A nanobody against an archaeal HEAT repeat protein

Tryptophan was the signature residue of this site, recurring from helix to helix among glutamates and basic side chains. The target was a HEAT repeat domain-containing protein from Archaea, possibly a single domain of it, and the binder was a 124-residue nanobody. All structures and binding outcomes here were computed, and none was measured in an assay.

Target sequence: MTSERQERINEDLRSGERGRVVQALDSLNEMLRAREADDTSIPPLTVLLCDDDARIRREATWSVGKLAQNKAIDHAPLDRLIALLGDEDAEVRENAAWALGEGAGVGIGQEEAIERLNALLGDGSAQVRGMAVWALGRMAERMRLAHRSSIPLLEGLLDDKSLHVRKGAEWTLERIRALDPRT

Starting binder: QVQLVESGGGLVQAGGSLRLSCAASERRFSRLDAGWFRQAPGKEREFVAAIRWFDGGTDYADSVKGRFTISRDNNKNTISLQMNSLKPEDTAVYYCAARDESSDSYGPEYFDHWGQGTQVTVSS

Computed backbone of the complex, before any changes:
Amino acid sequence: MTSERQERINEDLRSGERGRVVQALDSLNEMLRAREADDTSIPPLTVLLCDDDARIRREATWSVGKLAQNKAIDHAPLDRLIALLGDEDAEVRENAAWALGEGAGVGIGQEEAIERLNALLGDGSAQVRGMAVWALGRMAERMRLAHRSSIPLLEGLLDDKSLHVRKGAEWTLERIRALDPRT
Amino acid sequence: QVQLVESGGGLVQAGGSLRLSCAASERRFSRLDAGWFRQAPGKEREFVAAIRWFDGGTDYADSVKGRFTISRDNNKNTISLQMNSLKPEDTAVYYCAARDESSDSYGPEYFDHWGQGTQVTVSS
């Protein structure tokens, strides 16, 4: 049952007023950390995923991912999240990859994300590469969704400049290979 | 940079309990592996306990298994270490740490963010 607090937050998220939207995202973040929010915020958040302001896209994407992490989501705006893997803002790309990986933990995901996540394995940001690597591993582990095209790309990341990315690639390769040892 | 601040240290008699807490400055802390290390006088900094961000899995040094429990509070952006059945050999400065990398190893070189430490002293 959606609280009065969250109903008010959802109203402000829909307001079109920058200040009200920003304050509502902060208030929603507070509820998400307390595990008090439900997925009634998904429709207004989905609109904000397309906002012109990268700061709003960052917060909206994080909020969707947090709902998935809290297992408080029955469905997610997957097509929108997948599109955000190509966002101009590196933090938005990272948050989108994270949200897809968390979604896999609750059985929410689709094979179409794999091609876009593969593209992020070459991203200029080590944080984005690492999160994309992790998301691929989560999809393999939790949903048994994987594709052979990821394997050579992940193998290339074993030499990545970032220790984070190298170790993530090992972790994810193990999980993808476990699904089909012949791949 | 994630800033980490420990609290809860102090003096306790053997057999007693303490609870350490570590607060993080940045919300991205919820997407970092985090843990506790300790350093006794004249010794190397050693791993105590860790909690993984992505599945909440925990790992412990053999010397503390069954006595210490690590936990995470996403609402407060903190981790905690409940230390029970304390022994004089648990006397050390305890450090909160976090890392961007996922790894099977818990050497201090794998952790990127460190607190200043809090003293725990266990008397006989």

Residues were numbered sequentially along each chain, without an antibody numbering scheme. Each variant was made from, and compared with, the best design so far, called the reference.

(1) W53N, in the binder's CDR2, weakened predicted binding. Trp53 had rested against the target's Trp98, Met131 and Trp134, whereas the asparagine variant could not be placed reliably. A small polar amide was presumably a poor replacement for a broad ring on this hydrophobic surface.

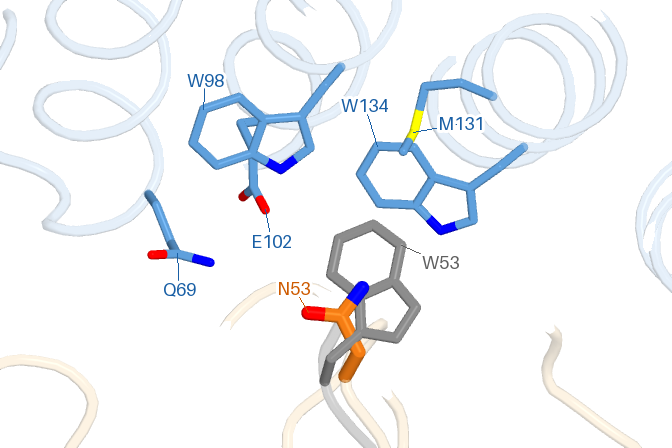
W53N on the earlier design's pose near the target's Trp98, Met131 and Trp134, with the old side chain gray, the new one orange and target residues blue. The close-ups each come from a single predicted structure, whose polar contacts are dashed; the text goes by what most predictions agree on, which may be fewer bonds.

(2) The R31E variant, altered in CDR1, was predicted to bind less well than the reference. Arg31 had formed a salt bridge with the target's Glu94, hydrogen-bonded to Asn95 and lain against Trp98. No dependable pose emerged with glutamate, which would have brought a negative charge toward Glu94.

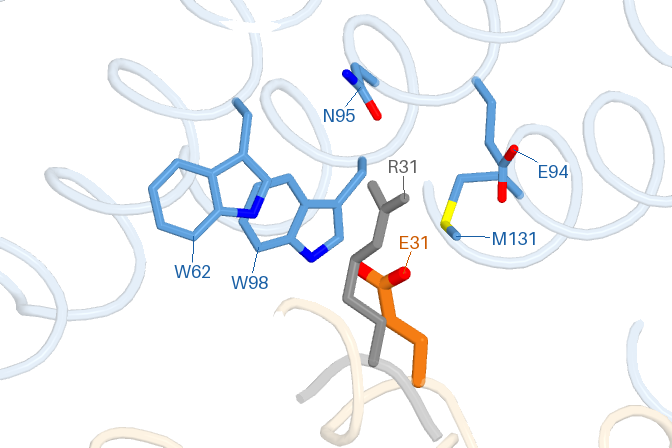
R31E beside the target's Glu94, Asn95 and Trp98.

(3) W53L was expected to leave the binder less able to engage the target. The contacts of Trp53 with the target's Trp98, Met131 and Trp134 gave way to an uncertain pose. Since leucine fared poorly as asparagine had, hydrophobicity alone seemed insufficient, and the size or aromatic face of the indole probably mattered.

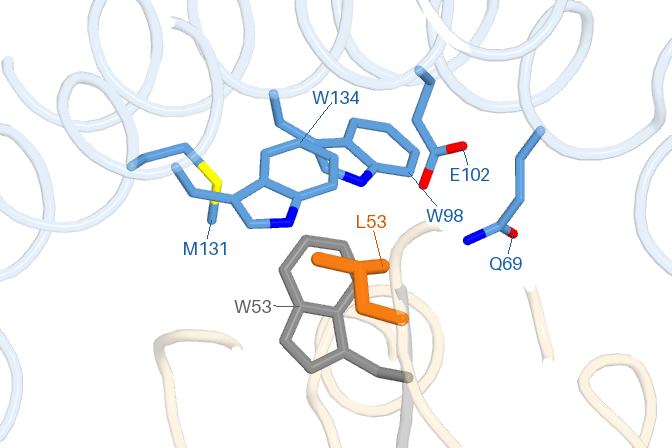
W53L beside the target's Trp98, Met131 and Trp134.

(4) With D100Y, in CDR3, predicted affinity stayed about where it was. Tyrosine, like aspartate, only grazed the target's Gln127 and His164. The pose shifted, so that the binder's Arg28 paired with Glu91, its Arg31 pressed against Glu94 and its Ser102 met Leu163. These contacts brought no net advantage, and the starting design remained the reference.

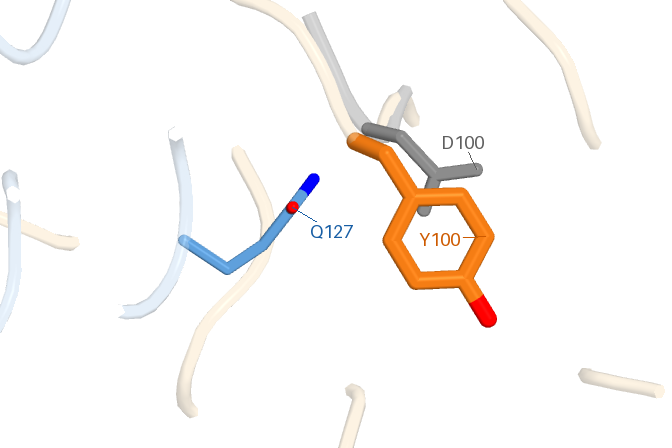
D100Y near the target's Gln127, with the old binder superposed on the new pose.

(5) R31K underperformed the reference in predicted binding. Lysine kept the positive charge, yet the variant had no trustworthy pose. The flat guanidinium of arginine, able to donate several hydrogen bonds while lying against a ring, was probably better suited to serving the target's Glu94, Asn95 and Trp98 at once.

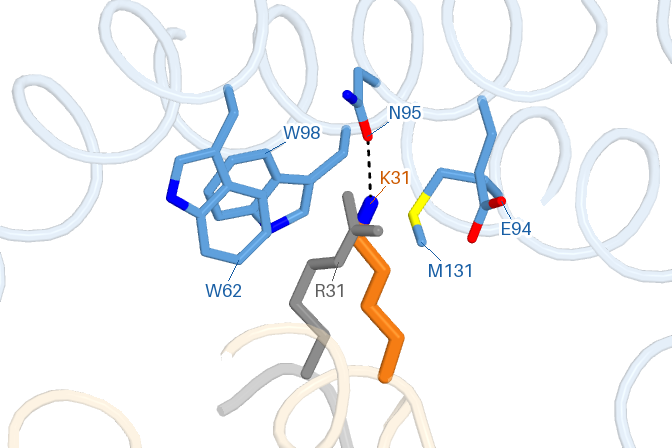
R31K among the target's Trp62, Glu94, Asn95 and Trp98.

(6) For R31E, D100E and S102E together, predicted binding deteriorated, and the pose was unresolved. The binder's Asp100 had only brushed the target's Gln127 and His164, and its Ser102 only His164. Because R31E had been unfavorable alone, it could account for the result, and the CDR3 glutamates could not be judged separately.

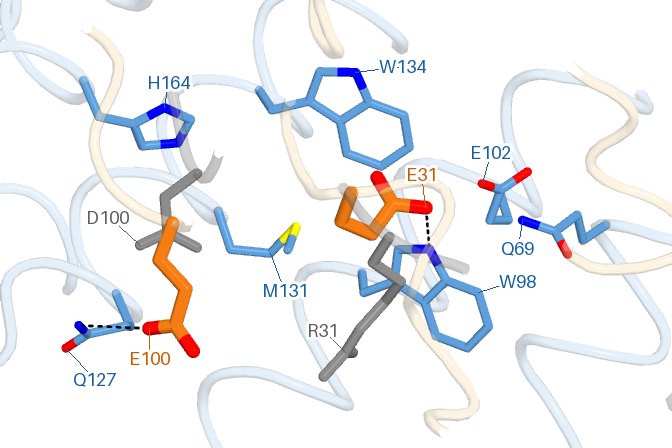
R31E and D100E with the target's Trp98, Gln127, Met131 and His164.

(7) The variant carrying R27L and D100L was a poorer predicted binder than the reference. Arg27, in CDR1, had formed salt bridges with the target's Glu59 and Glu91 and leaned on Trp62, while Asp100 had made only marginal contact. No reliable pose remained. Loss of the charge pairing was the likelier cause, although neither substitution was isolated.

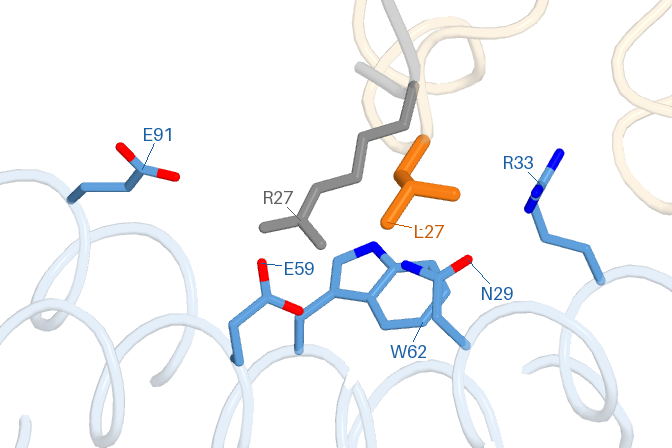
R27L near the target's Glu59, Trp62 and Glu91.

(8) D100A with S102T was expected to make the binder better able to hold the target. Ala100 had no persistent contact, but Thr102 settled against the target's His164, which serine had scarcely reached, and the binder's Arg31 added packing with Glu94. The extra methyl group, the removal of a charge, or both may have helped. This variant became the reference.

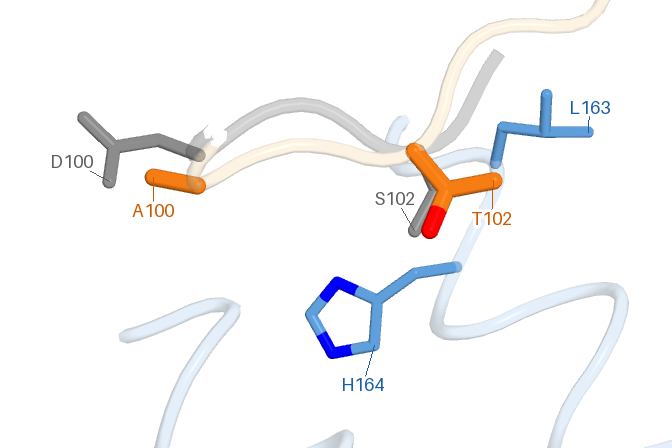
S102T and D100A near the target's Leu163 and His164, with the old binder superposed on the new pose.

(9) With T102S and Y110D, both in CDR3, computed affinity was essentially unchanged. The binder's residue 102 moved from the target's His164 to Leu163, and neither residue at 110 made lasting contact. The binder's Phe54 traded Trp171 for His164, and its Ala100 backbone hydrogen-bonded to Gln127, while its Arg31 left Trp62 and its Trp53 left Trp134. Gains and losses apparently balanced, and the reference was retained.

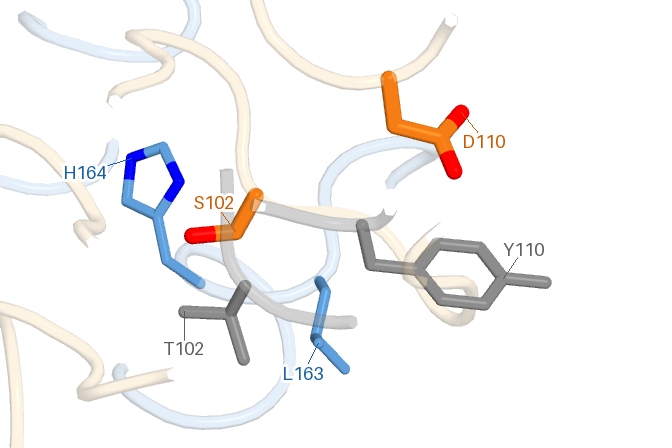
T102S and Y110D with the target's Leu163 and His164.

(10) The set R31Y, F54N and D55A fell far short of the reference in predicted binding and gave no credible pose. It removed Arg31 from its polar and packing partners around the target's Glu94 and Trp98. In CDR2 it also removed the ring of Phe54 from the target's Trp171, which Asp55 had only skimmed. Losing charge pairing and aromatic packing together plausibly explained the large decline, but the shares were unknown.

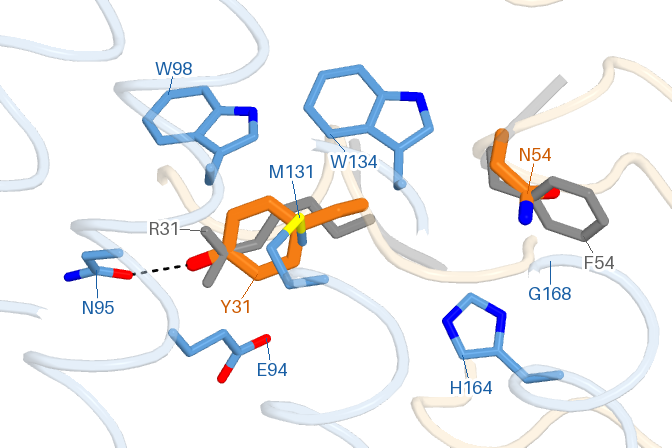
R31Y and F54N with the target's Glu94, Asn95, Trp98 and Trp134.

(11) For R27Y with F54L, predicted binding deteriorated sharply, and the binder's placement was uncertain. Tyrosine could not reproduce the salt bridges of Arg27 with the target's Glu59 and Glu91, and leucine lacked the aromatic face that Phe54 had offered Trp171. Either change could have been responsible.

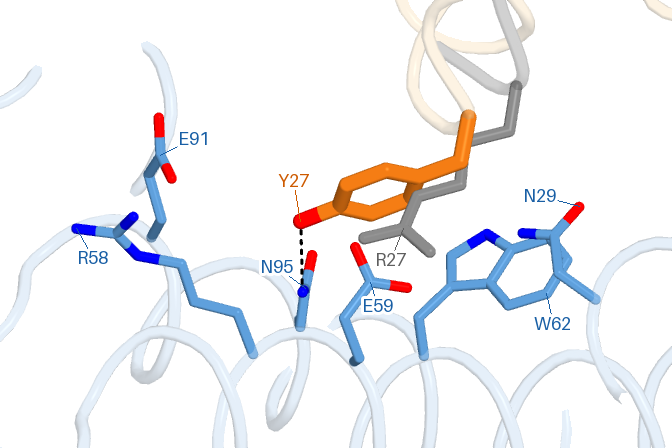
R27Y beside the target's Glu59, Trp62 and Glu91.

(12) The E101L variant, altered in CDR3, was a far better predicted binder than the reference. Glu101 had hydrogen-bonded to the target's Ser162, whereas leucine nestled against Leu163, His164 and Lys167. This patch apparently preferred close contact with an uncharged side chain to a carboxylate, which is costly to strip of water. Elsewhere, the binder's Ser30 backbone bonded to Gln69 and its Phe54 reached Arg138. Its Trp53 exchanged Met131 for Trp98, and its Arg31 lost packing with Glu94. E101L was carried forward.

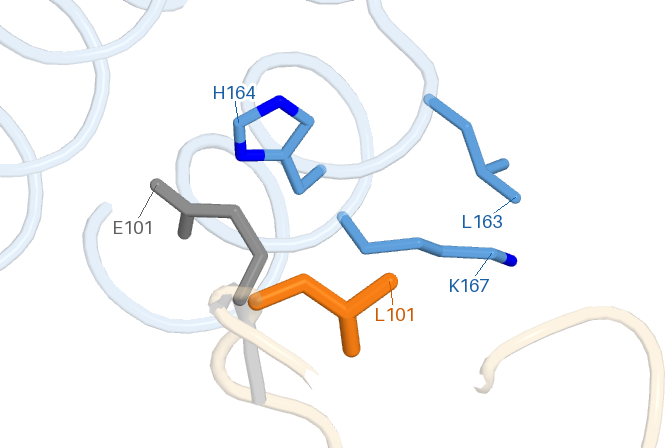
E101L against the target's Leu163, His164 and Lys167, with the old binder superposed on the new pose.

(13) R27G, A100T and D104I were together expected to leave the binder much less able to engage the target, and no firm pose was found. Glycine removed the side chain that had joined the target's Glu59, Glu91 and Trp62. The binder's Ala100 had by now rested on His164, while its Asp104 had no stable partner. Suspicion again fell on the loss of Arg27, though the accompanying substitutions may have contributed.

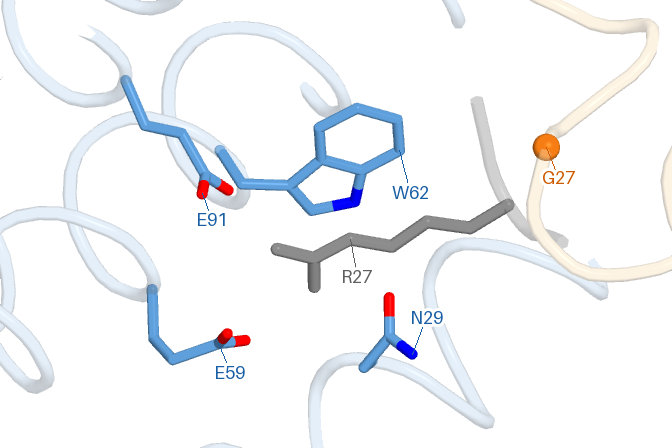
R27G on the earlier design's pose, near the target's Glu59, Trp62 and Glu91.

(14) With A100P, L101T and T102V, predicted affinity rose. Proline kept alanine's contact with the target's His164, and valine kept the contact that Thr102 had by then made with Trp171. Thr101 gave up leucine's packing with Leu163 and Lys167 but stayed against His164 and hydrogen-bonded to it. That bond, a loop stiffened by proline, or a more hydrophobic partner for Trp171 could each have helped. All three substitutions entered the reference.

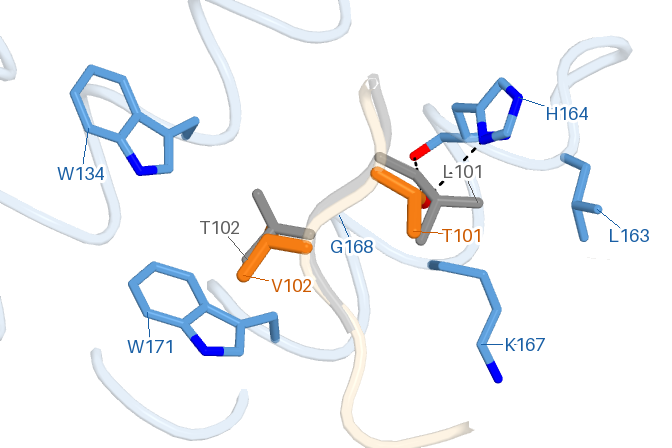
L101T and T102V with the target's Leu163, His164, Lys167 and Trp171.

(15) S30L, in CDR1, roughly matched the reference in predicted binding. The backbone hydrogen bond to the target's Gln69 survived, and leucine added contact with Lys66. The binder's Arg31 regained packing with Glu94, and its framework Asn75 hydrogen-bonded with Arg33 and Ala34. The added contacts did not explain the neutral result, and Ser30 was kept.

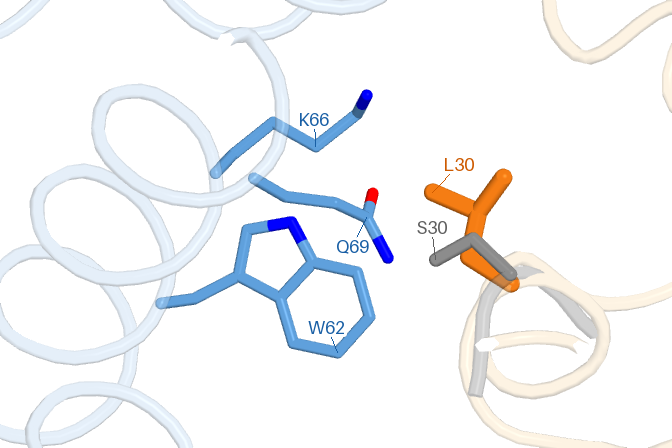
S30L near the target's Trp62, Lys66 and Gln69.

(16) For D55N with D112N, predicted binding deteriorated greatly. The binder's residue 55 went from grazing the target's Arg138 to resting on Trp171. In CDR3, Asn112 lost the hydrogen bond of Asp112 to the target's His164, and Ser103 left Lys167. A new salt bridge from the binder's Arg28 to Glu91 did not compensate, nor did separating its Arg52 from the like-charged Arg175. The lost bond, or the removal of negative charge facing a basic region, may have been responsible. Neither substitution was adopted.

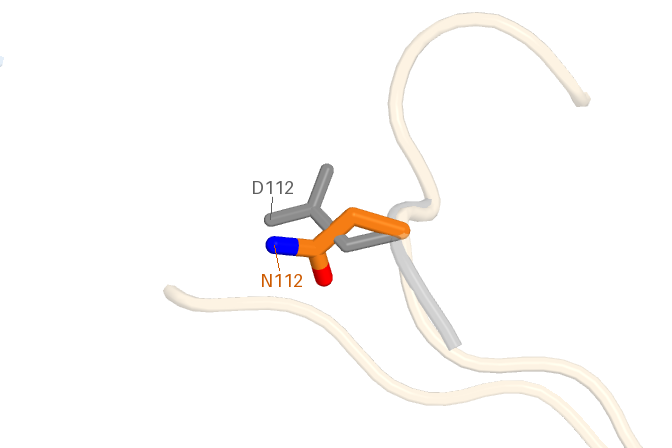
D112N, with the old binder superposed on the new pose and no target residue near enough to be drawn.

(17) The variant with P100D and V102P was a much poorer predicted binder than the reference. Asp100 still lay against the target's His164, and Pro102 touched Trp134 as well as Trp171, but the binder's Thr101 lost its hydrogen bond to His164. Moving the proline may have reshaped the loop, and the restored carboxylate may have been unwelcome, but these effects were not separated.

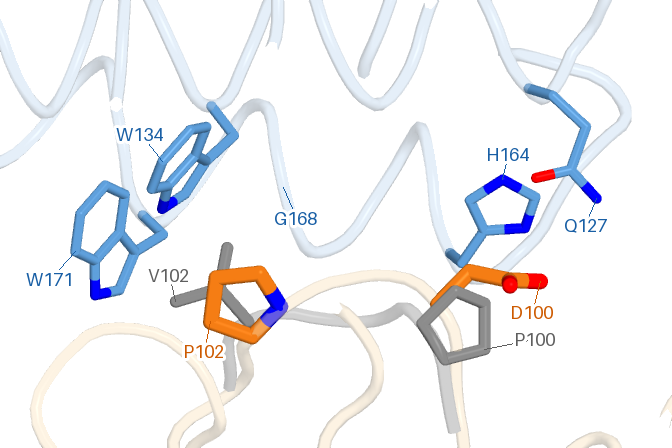
V102P and P100D with the target's Trp134, His164 and Trp171.

The best design overall was variant 14, which differed from the start by D100P, E101T and S102V. It was predicted to bind far better than the starting nanobody, with a confidently modelled interface.

Final binder: QVQLVESGGGLVQAGGSLRLSCAASERRFSRLDAGWFRQAPGKEREFVAAIRWFDGGTDYADSVKGRFTISRDNNKNTISLQMNSLKPEDTAVYYCAARPTVSDSYGPEYFDHWGQGTQVTVSS

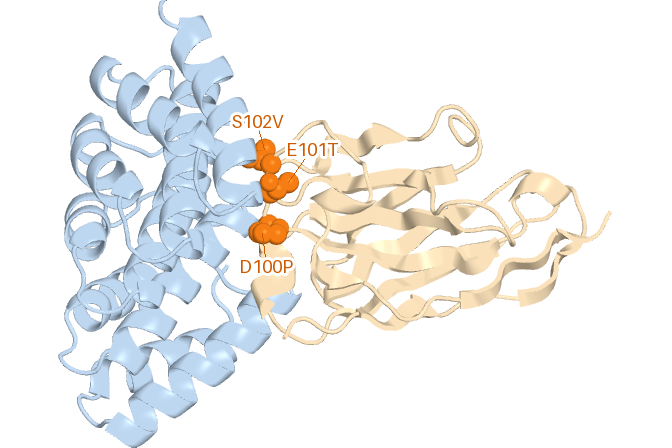
The final complex, with the target pale blue, the binder pale orange and side chains that differ from the start shown as orange spheres.

For the acidic part of the target, the predictions favored arginines in CDR1: Arg27 for Glu59, Glu91 and Trp62, and Arg31 for Glu94, Asn95 and Trp98, with Arg28 also pairing with Glu94 in the final model. Even lysine was inadequate at 31. For the target's Trp98, Trp134 and Trp171, they favored the large CDR2 aromatics, Trp53 and Phe54. The evidence was firmest for Arg31 and Trp53, since Arg27 and Phe54 were only replaced alongside other residues.

Around the target's His164 and Trp171, the predictions favored compact, uncharged CDR3 residues, best of all Pro100, Thr101 and Val102, with hydrogen bonds to His164 from the binder's Thr101 and Asp112. They argued against replacing the anchoring arginines or aromatics, keeping glutamate at 101, neutralizing Asp55 and Asp112 together, or combining aspartate at 100 with proline at 102. Additional contacts alone did not ensure better predicted binding.